# Nanobody design against the Hippea protein Hipma_1460

The target is the UPF0102 protein Hipma_1460 from Hippea.

Target sequence: MLRLRKKDSNKIGRWAEEKAAHLLKNNGYTIIQRNFHCRDGEIDIIAQKGDLLVFIEVKARFDGSEPLEFVDLKKRSKIIKCAKFYMLKYKISDVDIRFDAIGIIKDATNWIKNAFMEE

Starting nanobody, numbered sequentially rather than by an antibody scheme: QVQLVESGGGLVQAGGSLKVSCAASGRFFNLLTIAWFRQAPGKEREFVSGINPLGGTEYADSVKGRFTISRDNTKNTVSLQMDSLKPEDTAVYYCAAAFPDNENLSTLSNYDYWGQGTQVTVSS

All structures and binding outcomes described here come from computation, and none has been measured.

## CDR3 and CDR2 near target Ile32 and Tyr90

The first design carries Phe99Tyr in the binder's CDR3 and is predicted to bind about as well as the starting nanobody. Either ring rests against Thr30 and Ile32 on a target strand, and the added hydroxyl finds no new partner. The starting sequence remains the parent, meaning the best design so far, on which the next mutation is made.

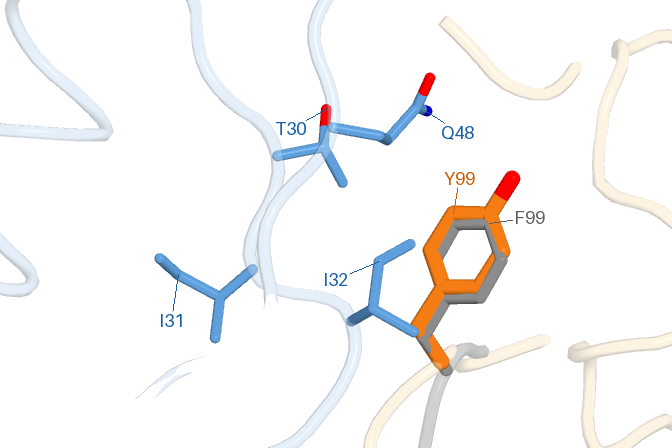
Phe99Tyr, with the old side chain in gray, the new one in orange, and target Thr30, Ile31, Ile32 and Gln48 in blue. The close-ups each come from a single predicted structure, whose polar contacts are dashed; the description keeps to bonds found in a majority of the models.

Combining Phe99Trp with Pro100Ile gives a better predicted binder. Trp99 keeps the contacts with target Thr30 and Ile32, while Ile100 has no stable contact in this model, where proline had grazed Ile32. The larger indole may cover the strand more fully, or removing proline may relax the loop, but the two effects cannot be separated. This design becomes the parent.

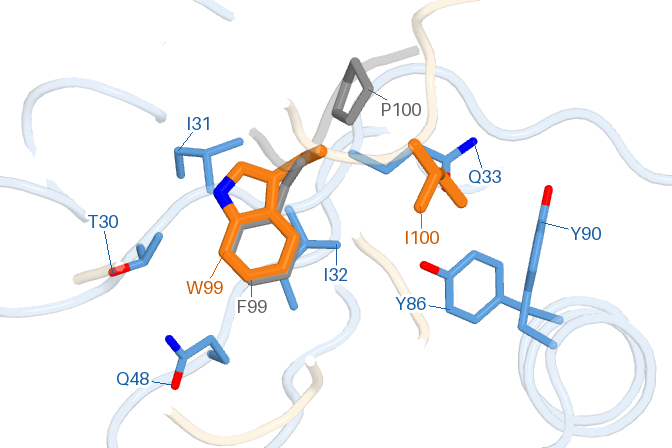
Phe99Trp and Pro100Ile, with target residues including Thr30, Ile32, Tyr86 and Tyr90.

With Pro53Phe in CDR2, computed binding goes down sharply. The parent's proline lies against Tyr90 on a target helix, whereas the mutant cannot be placed reliably on the target. A phenyl ring may be too bulky for this spot, although no dependable structure is available to show it. Pro53 is retained.

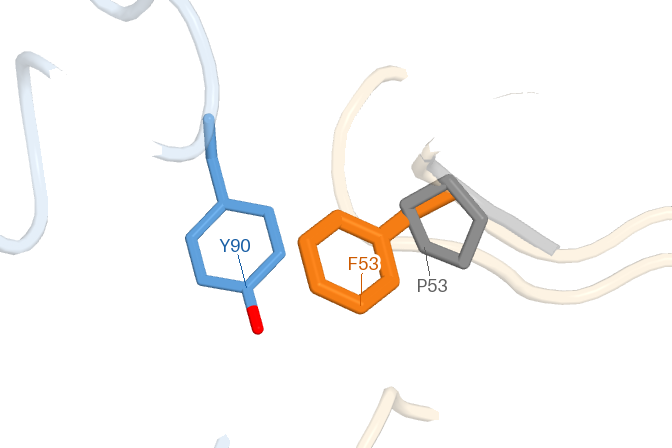
Pro53Phe beside target Tyr90, with the variant laid onto the parent's pose.

## CDR1 and the neighboring loops

Arg27Tyr, in CDR1, is expected to help. Arginine touches target Asp51, forms a salt bridge with it and donates a hydrogen bond to the backbone of target Asp94. Tyrosine gives up those polar links and lies against the target loop at Gly50 and Asp51. Nearby, binder Phe28 gains a contact with target Leu52, and binder Asn30 gains a hydrogen bond to the backbone of target Lys91. Salt bridges exposed to water often contribute little, so a ring that lets CDR1 settle more closely could be worth the exchange. The mutation is carried forward.

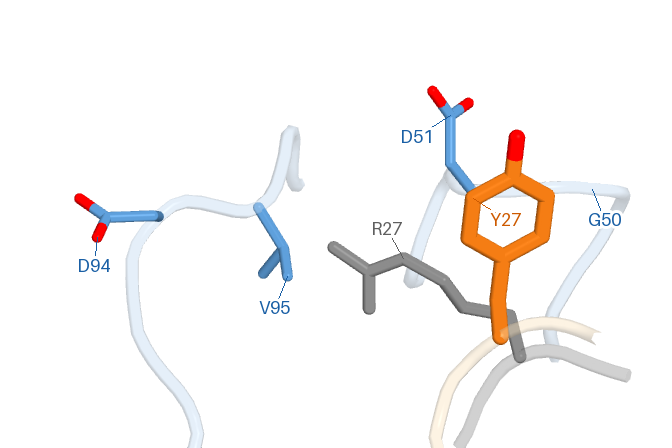
Arg27Tyr with target Gly50, Asp51, Asp94 and Val95.

Pro53Ala leaves predicted affinity essentially unchanged. Alanine meets target Tyr90 as proline does. Set beside the phenylalanine result, this suggests that the position needs a compact side chain more than it needs proline's rigid backbone. The parent keeps its proline.

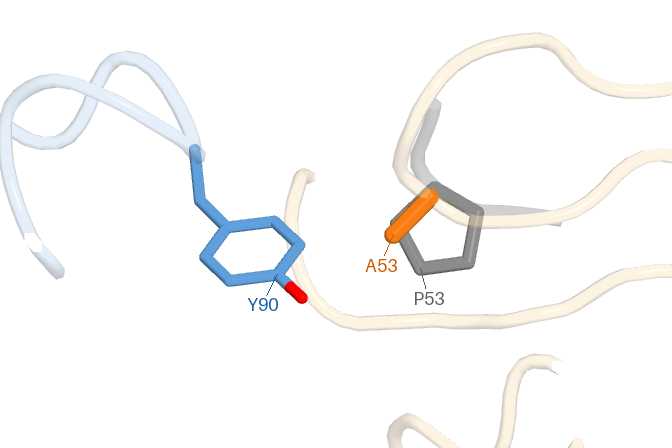
Pro53Ala next to target Tyr90.

The design pairing Tyr27Ile with Ile100Phe is predicted to bind worse than the parent. Ile27 still touches target Asp51 but exchanges Gly50 for Val95. Phe100 reaches target Tyr90, whereas the parent's isoleucine only brushes Ile32. The cost could come from losing the flat ring in CDR1, from adding one in CDR3, or from both, and neither mutation is kept.

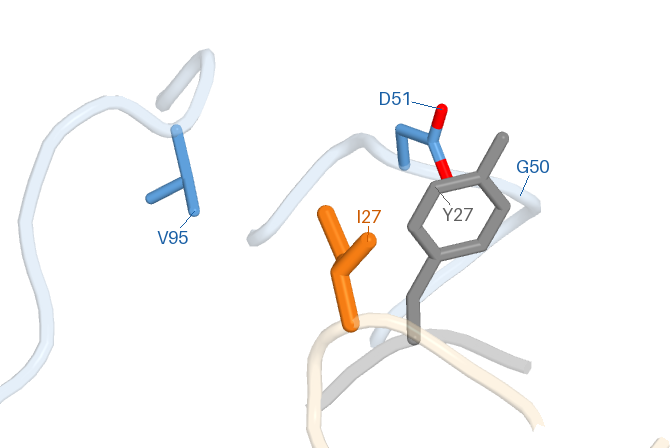
Tyr27Ile with target Gly50, Asp51 and Val95.

Together, Phe28Val and Leu31Phe make a far poorer predicted binder. In the parent, Phe28 contacts target Gln48, Asp51, Leu52, Leu53 and Val95, while Leu31 sits among target Ile32, Tyr86, Tyr90 and Ile92. The double mutant has no trustworthy bound arrangement. Shrinking one closely fitted side chain while enlarging the other plausibly spoils the match of shapes, though the share of each is unknown. Both are discarded.

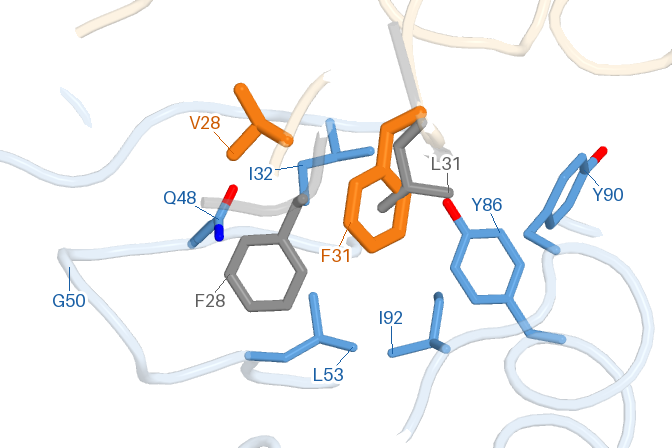
Phe28Val and Leu31Phe, with target residues including Ile32, Gln48, Leu53, Tyr86, Tyr90 and Ile92.

Gly56Ser in CDR2 makes no appreciable difference to computed binding. Neither residue holds a contact with the target, which is consistent with a position outside the interface that tolerates a small polar group. The parent is unchanged.

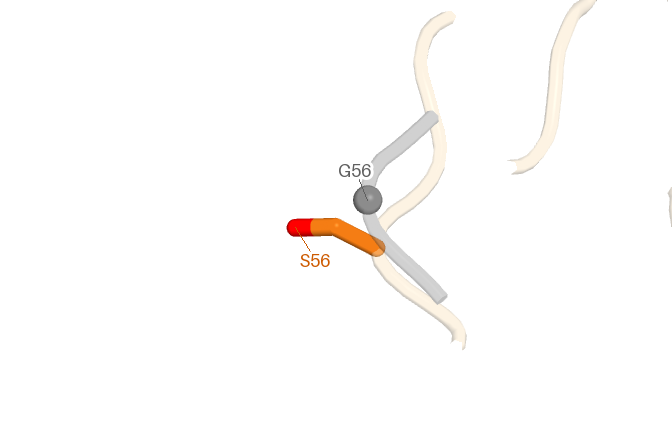
Gly56Ser, with no target residue close enough to be drawn.

## Side-chain shape in CDR1

Predicted affinity decreases greatly with Phe28Thr. The parent's ring spans the target from Gln48 and Leu53 to Val95, and with threonine in its place the model finds no convincing complex. A short, polar, branched side chain probably cannot replace that broad nonpolar surface. Because the mutation is made alone, it shows that the prediction depends on position 28 itself, and phenylalanine stays.

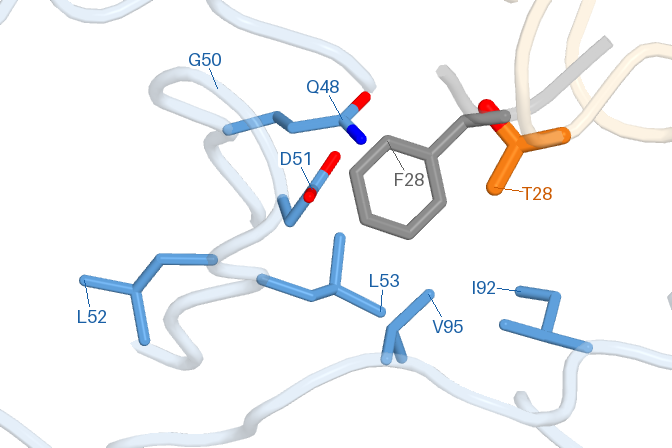
Phe28Thr, with target residues including Gln48, Asp51, Leu52, Leu53 and Val95.

Phe28Ile, combined with Asp101Gly in CDR3, is expected to hurt. Ile28 keeps target Gln48 and Leu53 and picks up Ile92, but loses Asp51, Leu52 and Val95. Binder Tyr27 gains a contact with target Gln48, and Gly101 lacks the aspartate's marginal contact with target Gln33. Isoleucine appears to be a partial substitute for the ring, since a bound pose survives, but the glycine may also influence the outcome. The pair is not adopted.

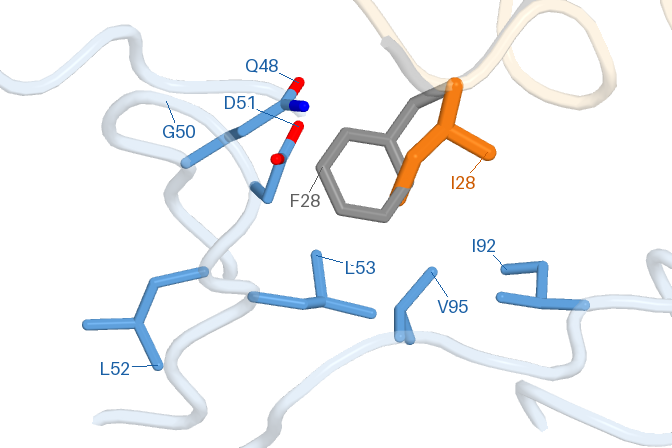
Phe28Ile, with target residues including Gln48, Leu53, Ile92 and Val95.

The Leu31Val design is a poorer predicted binder than the parent. Valine still touches target Ile32, Tyr90 and Ile92 but no longer reaches Tyr86, and binder Phe28 gains a contact with target Ile32. Being one carbon shorter and branched nearer the backbone, valine probably fills the space between strand and helix less well. Leucine is retained.

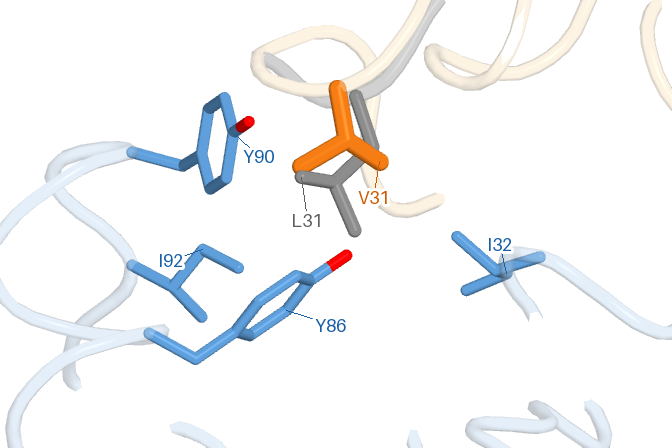
Leu31Val among target Ile32, Tyr86, Tyr90 and Ile92.

With Tyr27Phe, computed binding holds about level. Phenylalanine lies against target Gly50 and Asp51 just as tyrosine does, which implies that the ring supplies the useful interaction and the hydroxyl is dispensable. Tyr27 remains in the parent.

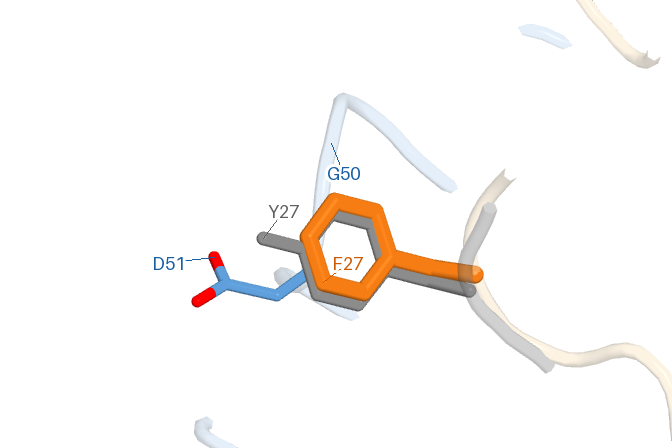
Tyr27Phe beside target Gly50 and Asp51.

## The interface rim and the target's helix

Predicted affinity increases with Asp101Lys in CDR3. The aspartate only skims target Gln33, and the lysine has no persistent target partner. Elsewhere, binder Asn30 loses its hydrogen bond to the backbone of target Lys91, and binder Leu31 loses its contact with target Tyr86. These contacts do not explain the gain, which might instead reflect altered charge or loop conformation. This design becomes the parent.

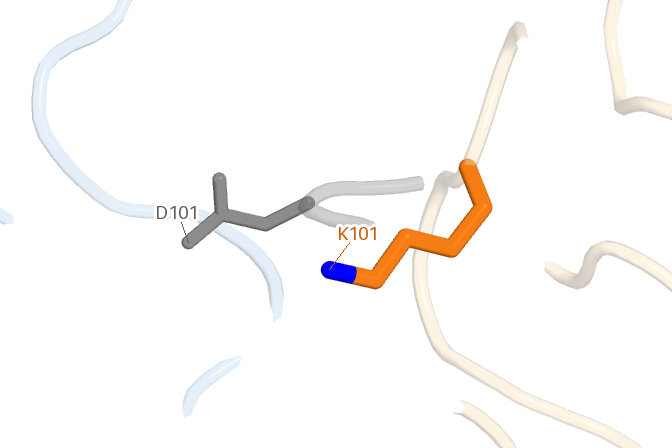
Asp101Lys, with the old binder laid onto the new pose and no target residue near enough to be drawn.

The Leu31Asp design is predicted to bind far worse. Leucine in the parent is surrounded by target Ile32, Tyr90 and Ile92, while the aspartate variant yields no reliable binding mode. Burying a carboxylate among these largely nonpolar side chains would strip away its water with little compensation, a likely reason why it fares worse than valine did. The mutation is dropped.

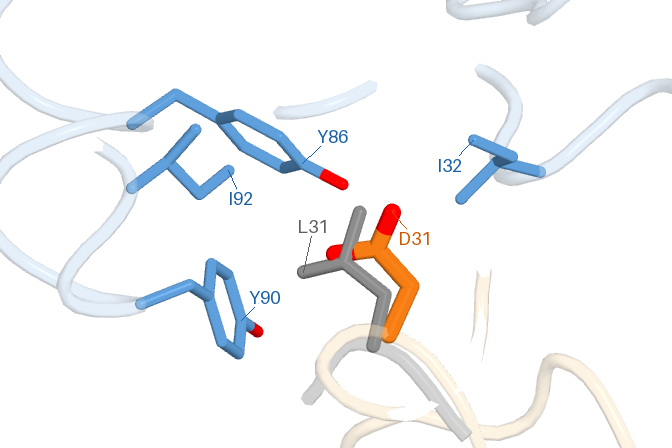
Leu31Asp laid onto the parent's pose, with target Ile32, Tyr86, Tyr90 and Ile92.

With Thr33Arg in CDR1, computed binding goes down. Neither side chain makes a lasting contact with the target, but binder Ile100 loses the contacts with target Ile32 and Tyr86 that it has in the current parent, while binder Leu31 regains Tyr86. The long arginine may therefore act indirectly, by displacing CDR3. Threonine is kept.

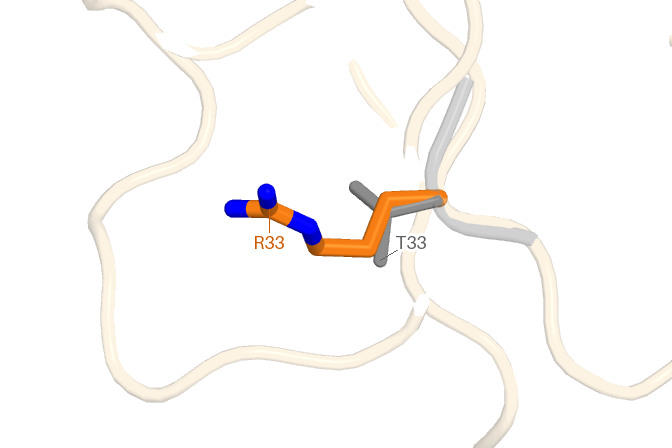
Thr33Arg, with no target residue close enough to be shown.

## The interface as a whole

The best design carries Arg27Tyr, Phe99Trp, Pro100Ile and Asp101Lys. It is predicted to bind far better than the starting nanobody, although its modelled interface is only moderately certain.

Final sequence: QVQLVESGGGLVQAGGSLKVSCAASGYFFNLLTIAWFRQAPGKEREFVSGINPLGGTEYADSVKGRFTISRDNTKNTVSLQMDSLKPEDTAVYYCAAAWIKNENLSTLSNYDYWGQGTQVTVSS

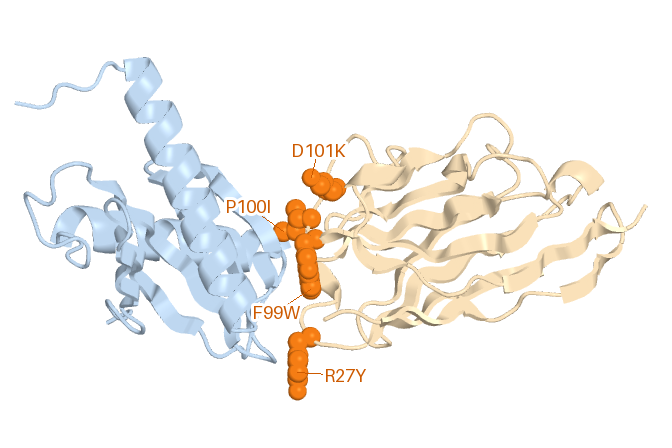
The final complex, with the target in pale blue, the binder in pale orange and the side chains that differ from the start as orange spheres.

The predictions favor a binder that covers the target's strands, helix and adjoining loops with well-fitted nonpolar side chains. CDR1 supplies the anchors: phenylalanine at position 28, spanning target Gln48, Leu53 and Val95, and leucine at 31, among target Ile32, Tyr90 and Ile92. At position 27, a tyrosine or phenylalanine ring against target Gly50 and Asp51 is preferred to a salt-bridging arginine.

Around target Tyr90, the models favor a compact proline or alanine at binder position 53. Binder Leu54 also touches this tyrosine, and Asn30 and Asn102 form hydrogen bonds with it, though these positions were not varied. In CDR3, Trp99 and Ile100 are favored as a pair, with the former on target Thr30 and Ile32 and the latter ultimately reaching Ile32, Gln33, Tyr86 and Tyr90. Lysine is preferred to aspartate at 101 despite having no steady partner.

The predictions argue against a small or polar residue at binder position 28, a shorter or acidic one at 31, a bulky ring at 53, and arginine at 33.